# Side-chain swaps in a minibinder against a SiaC family protein

The target was a SiaC family regulatory phosphoprotein domain-containing protein from unclassified Candidatus Cloacimonadota.

Target sequence: MEPYILTATKYTPYIELDLNMGTLKIIGDSYPENALELYQPLFTKIDVYFAEKIQILDIYLQIDYLNTSSSKMLIDFFTKLSEYFDKGNQISAIWKYPEDDEDYREQCMMFLEEAHFPYQLVGSAY

Starting binder sequence: MTLAERRERDREEAGVLFEEVIARARRGEATRSDRVLSKYYIFLVAQAARDAGDGERLRRLREDFAYAKRVFGDHPRFLRRQ

Predicted complex (target, then binder):
Amino acid sequence: MEPYILTATKYTPYIELDLNMGTLKIIGDSYPENALELYQPLFTKIDVYFAEKIQILDIYLQIDYLNTSSSKMLIDFFTKLSEYFDKGNQISAIWKYPEDDEDYREQCMMFLEEAHFPYQLVGSAY
Amino acid sequence: MTLAERRERDREEAGVLFEEVIARARRGEATRSDRVLSKYYIFLVAQAARDAGDGERLRRLREDFAYAKRVFGDHPRFLRRQ
Repeated sequence: MEPYILTATKYTPYIELDLNMGTLKIIGDSYPENALELYQPLFTKIDVYFAEKIQILDIYLQIDYLNTSSSKMLIDFFTKLSEYFDKGNQISAIWKYPEDDEDYREQCMMFLEEAHFPYQLVGSAY
Repeated sequence: MTLAERRERDREEAGVLFEEVIARARRGEATRSDRVLSKYYIFLVAQAARDAGDGERLRRLREDFAYAKRVFGDHPRFLRRQ
């Protein structure tokens, strides 16, 4: 099974879903004109991945900015991931953010406040 | 589009989306995500109103914040005592 890969653009992040390894990477800023069009194919693949058996997904996020529509998609995704985690799937996330952006750190904390899966927010110099 | 223009667009969208969350809650149709979404949208809208010095909008938002607290329970730190 080949990885699902979207290369970064001026407005959209690099996305790599490797279901053989059980990894998801989203790296870069997200300003899509249509966040549903960008993210829904990814989320559909993940829904299928969890549909038949207990699975592992390790998530790596390095996103410095999300527009409001991307934020909504991500919040909905984390809610769904918590449902999968409750069913016994092994899910974890690491979110790297710019360490000197306190408002963004607060935003990341809000997104993950009700997550049921283990996660780490990691401040980085870049 | 400049960063400031992008942020202004996001803040306007957040206002509309917050009203949709409140409307769903009033109909008894709140989703599981709506608790987190309300916190995020309130954060953006309140920030925008403060940045603009828009005291009238902040006053109007006070009722919406109170309603959201009743429906979803405790909100982000800026809406409750620490």

Every structure, and every judgment of how a swap affected binding, came from computation rather than measurement.

## Round 1: Tyr40 to Trp

Tyr40, in the binder's second helix, lay against target Thr68, Ser71, Ile75, Gln107 and Phe111 and hydrogen-bonded to Ser71. Trp was predicted to weaken binding relative to the starting design, which remained the template, the running best on which swaps were made. No reliable binding geometry emerged. The indole probably fitted poorly, being larger and lacking the hydroxyl.

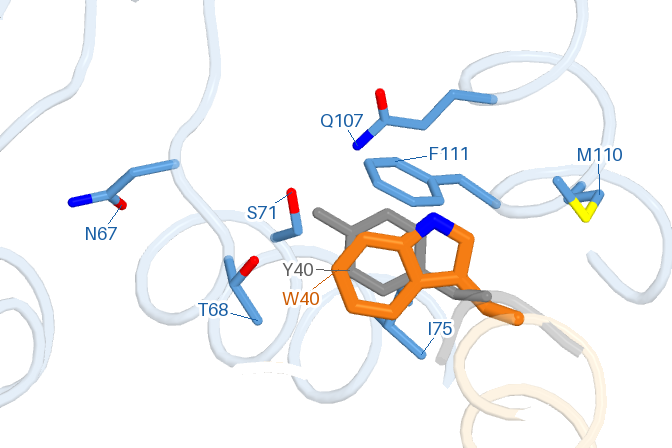
Binder Tyr40 (gray) to Trp (orange), with target residues in blue, including Ser71, Ile75 and Phe111. Dashes in these pictures mark polar contacts in a single prediction; some don't hold up in repeat predictions, and the text doesn't count them.

## Round 2: Arg7 to Glu

Arg7, in the first helix, only grazed target Tyr65. The Glu variant ranked lower and could not be placed with confidence. So faint a contact does not explain the loss.

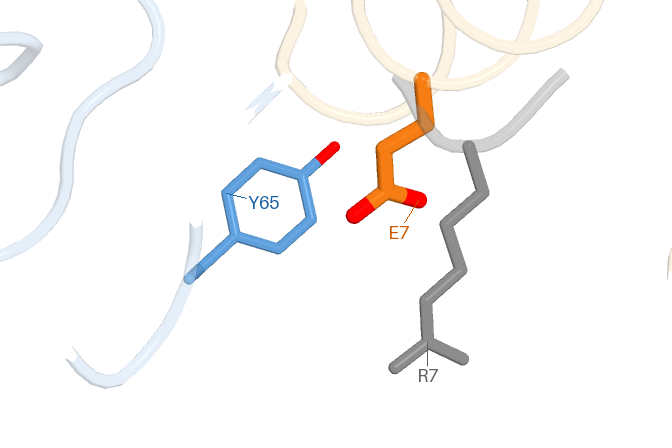
Arg7 to Glu, beside target Tyr65.

## Round 3: Tyr40 to Pro

Pro replaced the aromatic ring lying against target Ile75 and Phe111. Predicted affinity fell sharply, leaving the new contacts uncertain. Proline lacks a backbone amide hydrogen, so it may have distorted the helix besides removing the ring and hydroxyl.

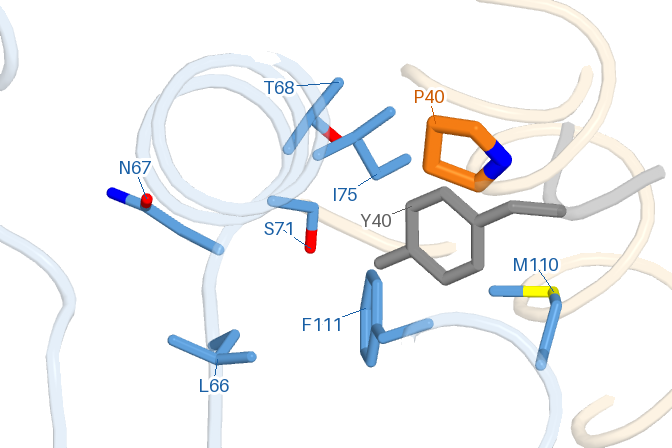
Tyr40 to Pro, with target Ser71, Ile75 and Phe111.

## Round 4: Val36 to Leu

Val36, in the second helix, nestled against target Ile75 and Glu114. Leu ranked lower, with no dependable model of the complex. Both residues are hydrophobic, which suggests that size or shape mattered.

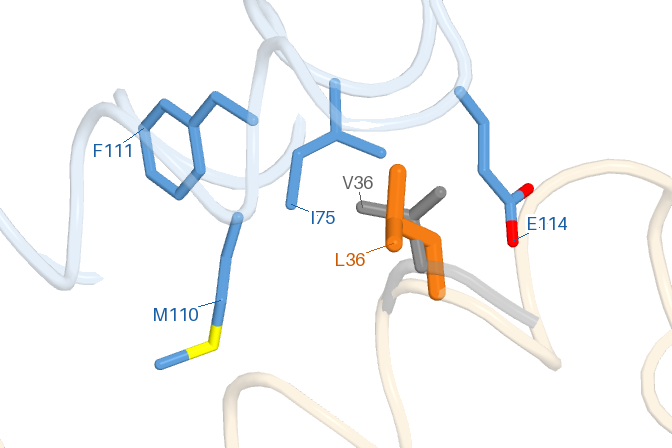
Val36 to Leu, near target Ile75 and Glu114.

## Round 5: Gln47 to Asp

Gln47, farther along that helix, brushed target Asp103. The swap was predicted to weaken binding, and the binder's placement became doubtful. The two carboxylates may have repelled each other.

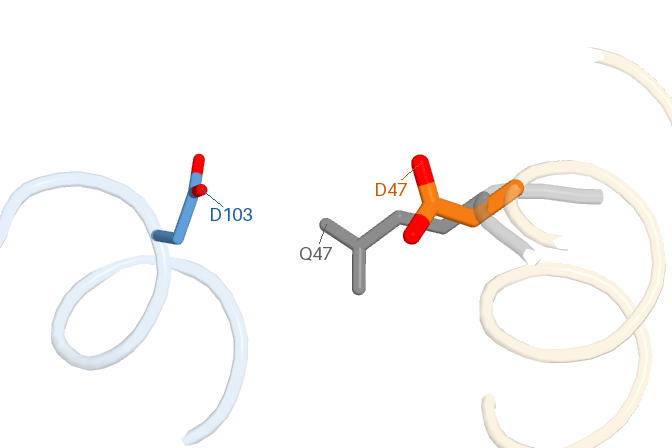
Gln47 to Asp, beside target Asp103.

## Round 6: Tyr40 to Leu

Leu put an aliphatic side chain where Tyr40 had bonded to target Ser71 and touched Phe111. Predicted affinity fell, and no trustworthy geometry resulted. Hydrophobicity alone apparently could not replace the ring and hydroxyl.

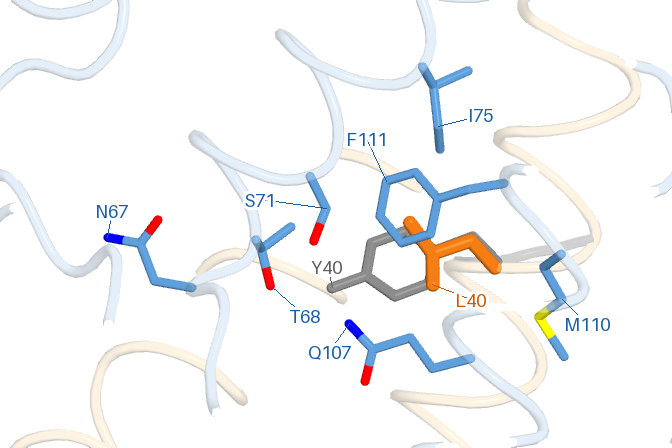
Tyr40 to Leu, with target Ser71, Ile75 and Phe111.

## Round 7: Arg32 to His and Lys39 to Arg

Arg32, in a binder loop, touched target Thr79, formed a salt bridge with Glu83 and hydrogen-bonded to His116. Lys39, in the second helix, paired with target Glu113. The variant ranked far lower, its contacts unresolved. Short, mostly neutral histidine may have lost the bridge, but neither swap was tested alone.

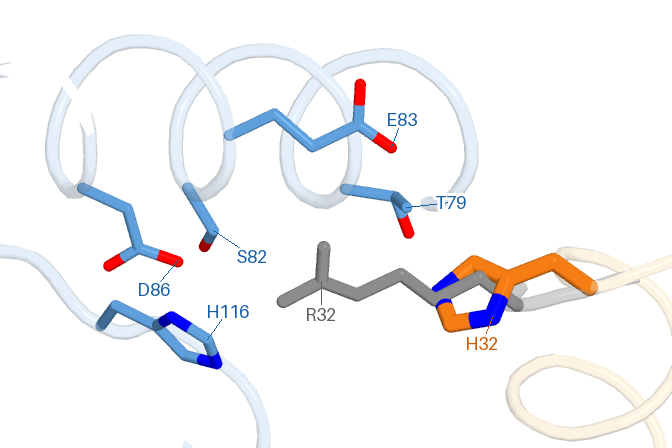
Arg32 to His, with target Thr79, Glu83 and His116.

## Round 8: Arg32 to Lys and Phe78 to Ala

Arg32 bridged to target Glu83, whereas Phe78, in the fourth helix, had no persistent target contact. Together the swaps were predicted to strengthen binding, and both entered the template. Lys32 kept only the Glu83 bridge, suggesting that positive charge sufficed there. The contacts do not explain the gain, and neither swap can be credited separately.

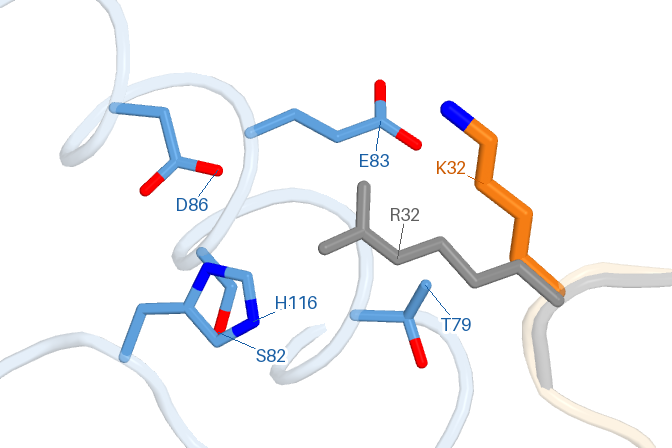
Arg32 to Lys, with target Thr79, Glu83 and His116.

## Round 9: Val36 to Glu

Glu introduced a charge where Val36 had met target Ile75 and Glu114. The variant ranked far below the new template and had no reliable placement. A longer, acidic side chain probably suited neither the hydrophobic neighbor nor the acidic one.

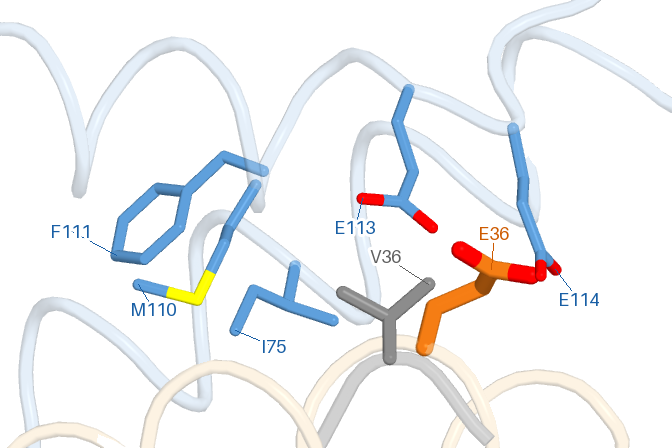
Val36 to Glu, overlaid on the earlier design's pose, with target Ile75 and Glu114.

## Round 10: Asp10 to Glu and Val36 to Lys

Asp10, in the first helix, hydrogen-bonded to target Tyr65 and Thr68 and touched Asn67, while Val36 adjoined target Ile75 and Glu114. Predicted affinity fell steeply, and the geometry was uncertain. Extra length at either position could have been responsible.

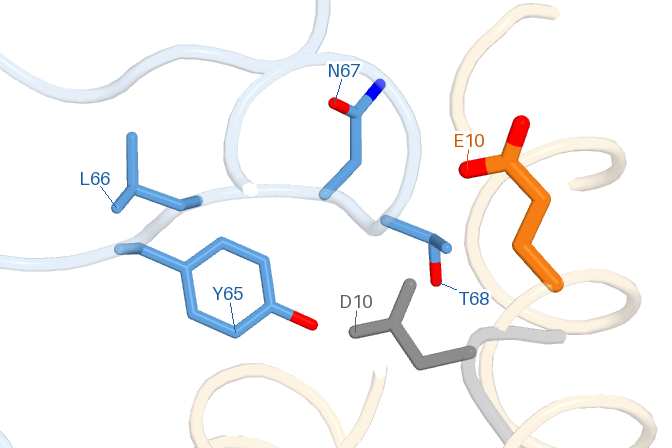
Asp10 to Glu, with target Tyr65, Asn67 and Thr68.

## Round 11: Ser33 to Leu

Ser33, at the start of the second helix, hydrogen-bonded to target Asp76 and Thr79. Leu was predicted to weaken binding greatly and gave no convincing complex. Its side chain cannot form those bonds and may have crowded the site.

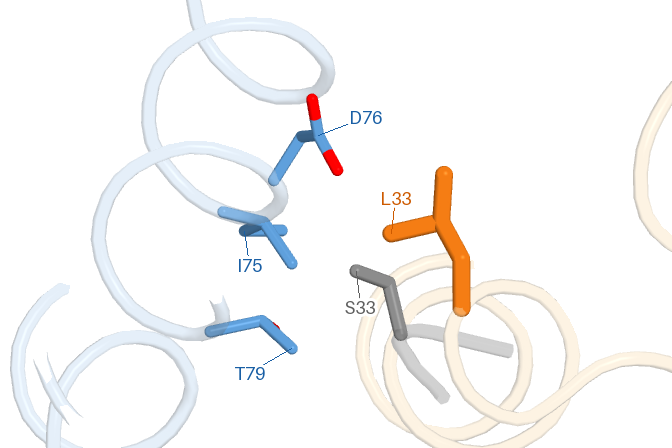
Ser33 to Leu, near target Asp76 and Thr79.

## Round 12: Ala14 to Gln and Ser33 to Val

Ala14, in the first helix, skimmed target Thr68, and Ser33 bonded to target Asp76 and Thr79. This pair ranked far lower, without a dependable placement. Losing the serine hydroxyl was again a plausible cause, although Gln14 may have contributed.

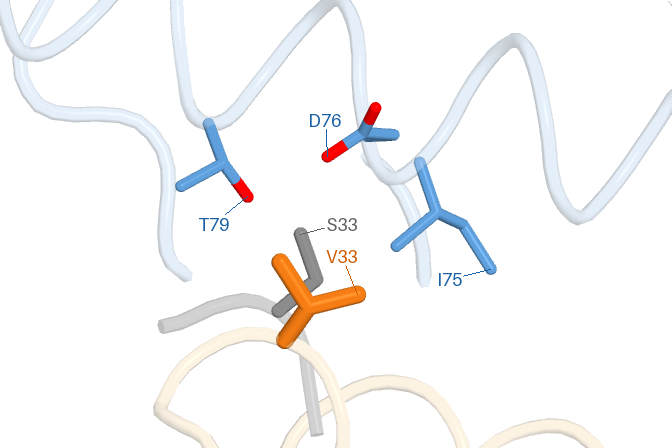
Ser33 to Val, near target Asp76 and Thr79.

## Round 13: Val36 to Phe

An aromatic ring replaced the small branch beside target Ile75 and Glu114. A large fall in predicted affinity followed. Phe36 kept both neighbors and reached target Phe111. Binder Glu13 and Leu17 gained contacts with target Thr68, and Tyr40 a hydrogen bond to target Gln107. However, Ser33 lost its bond to target Thr79, and Arg35 its packing against target Glu114. The ring may have shifted the helix, at a cost the added contacts did not repay.

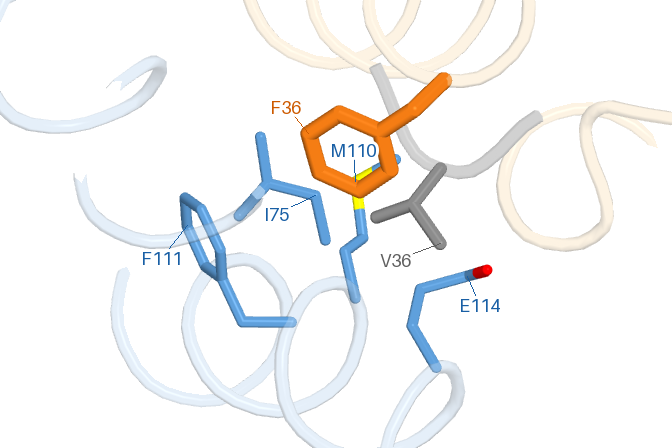
Val36 to Phe, with target Ile75, Phe111 and Glu114.

## Round 14: Arg35 to Lys

In the template's second helix, Arg35 rested against target Glu114. With Lys, predicted affinity rose, and the swap was carried forward. Lys35 kept the packing and formed a salt bridge with that glutamate, as Arg35 had in the starting design. The shorter side chain may have positioned its charge better.

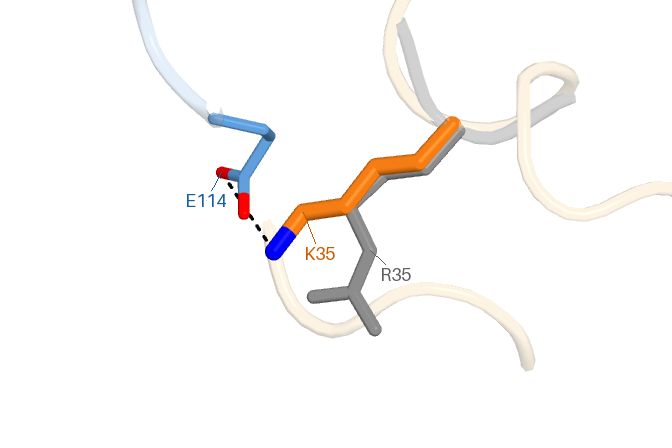
Arg35 to Lys, beside target Glu114.

## Round 15: Ser33 to Glu and Val36 to Glu

Ser33 bonded to target Asp76 and Thr79, and Val36 touched target Ile75 and Glu114. The double swap ranked far below the updated template, with uncertain contacts. Both glutamates probably faced acidic neighbors, though Glu36 alone had already caused a large loss.

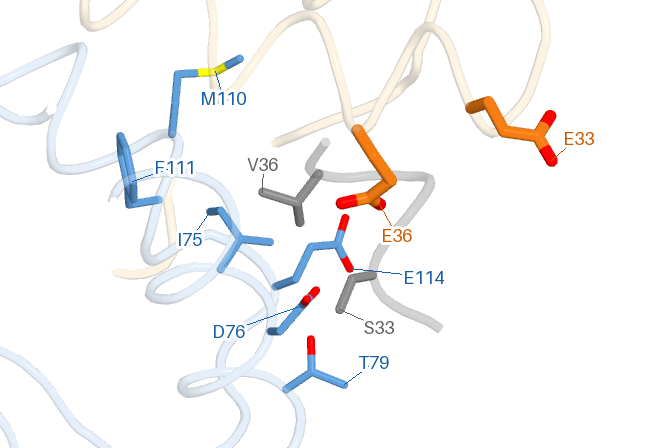
Ser33 to Glu and Val36 to Glu, with target Ile75, Asp76, Thr79 and Glu114.

## Round 16: Tyr41 to Lys and Arg77 to Ile

Tyr41, in the second helix, just reached target Lys72, while Arg77, in the fourth, leaned on target Glu106. Binding was predicted to weaken greatly, and the complex could not be modelled reliably. A new repulsion at the former site or a lost attraction at the latter could account for this.

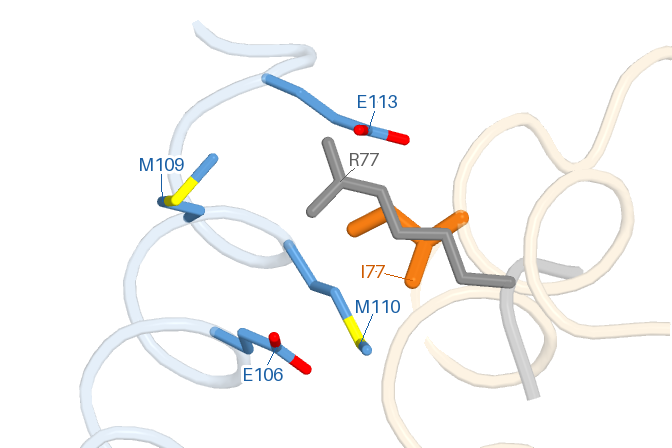
Arg77 to Ile, with target Glu106, Met109 and Glu113.

## Round 17: Lys39 to Glu and Phe43 to Val

Lys39 bridged to target Glu113, and Phe43, a helical turn away, covered target Glu106 and Met110. Predicted affinity fell heavily, with no secure placement. Charge reversal and reduced hydrophobic cover were both plausible causes.

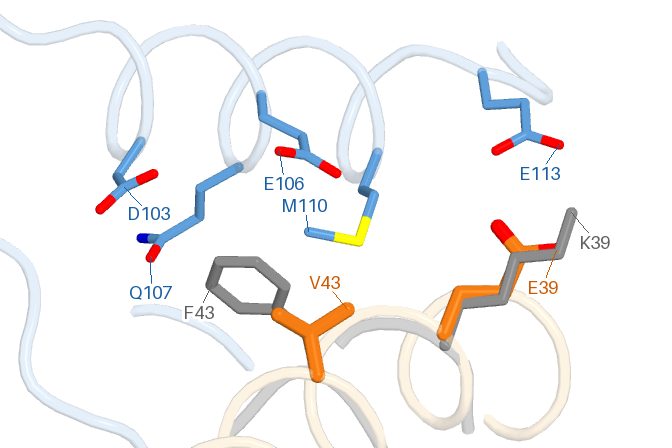
Lys39 to Glu and Phe43 to Val, overlaid on the earlier design's pose, with target Glu106, Met110 and Glu113.

## Round 18: Glu13 to Met

Glu13, in the first helix, made only glancing contact with target Thr68. The variant ranked lower. Met13 had no lasting target contact, but so small a difference leaves the result largely unexplained.

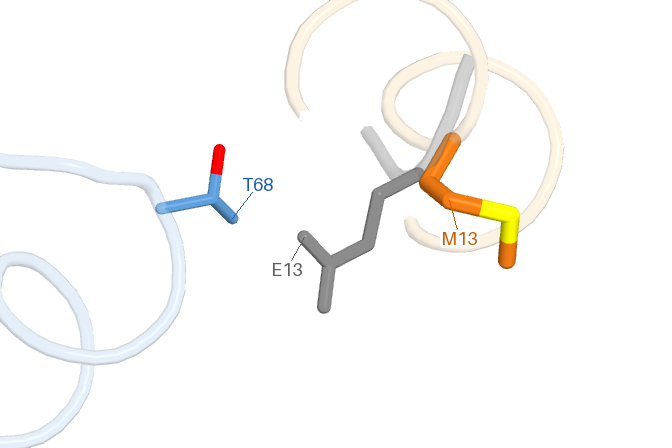
Glu13 to Met, near target Thr68.

## Round 19: Arg6 to Ser

Arg6, in the first helix, lay against target Tyr31 and Tyr65. Ser was predicted to strengthen binding greatly and joined the template. Ser6 kept both neighbors and added backbone and side-chain hydrogen bonding to Tyr65. Elsewhere, Arg9 gained a salt bridge with target Glu33, Leu17 met target Thr68, and Lys32 met target Thr79. The smaller residue probably let the helix settle closer.

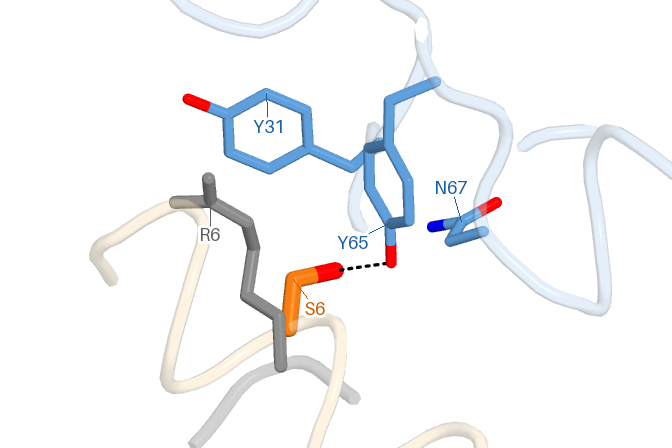
Arg6 to Ser, with target Tyr31, Tyr65 and Asn67.

## Arg6 to Ser, Arg32 to Lys, Arg35 to Lys and Phe78 to Ala together

The best design carried these four swaps, ranked far higher than the start and had a confidently predicted interface.

Final binder sequence: MTLAESRERDREEAGVLFEEVIARARRGEATKSDKVLSKYYIFLVAQAARDAGDGERLRRLREDFAYAKRVFGDHPRALRRQ

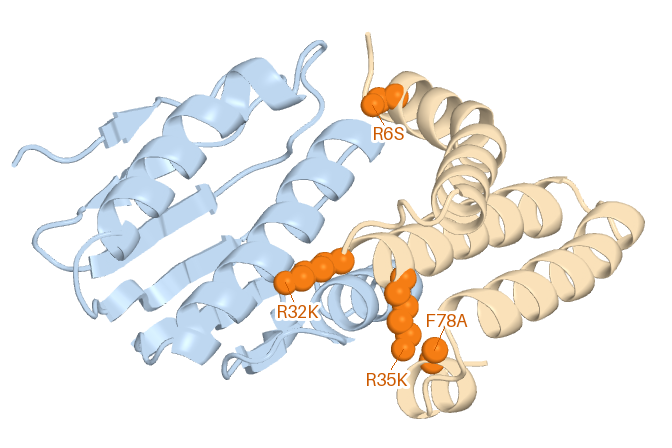
The final complex, with the target pale blue, the binder pale orange and the changed side chains as orange spheres.

The predictions favor a second helix anchored by Tyr40, with its ring against target Ile75 and Phe111 and its hydroxyl at Ser71. Around it, they favor compact, hydrophobic Val36 and small, polar Ser33. Binder Leu37 and Phe43 extended the packing, though neither was tested alone. Lysines at binder positions 32, 35 and 39 suit target Glu83, Glu114 and Glu113, respectively. In the first helix, short hydrogen-bonding residues, Ser6 and the retained Asp10, suit the target surface around Tyr65.

The predictions disfavor larger or charged residues at position 36, bulk at 33, replacing Tyr40, and adding acids beside the target's own carboxylates.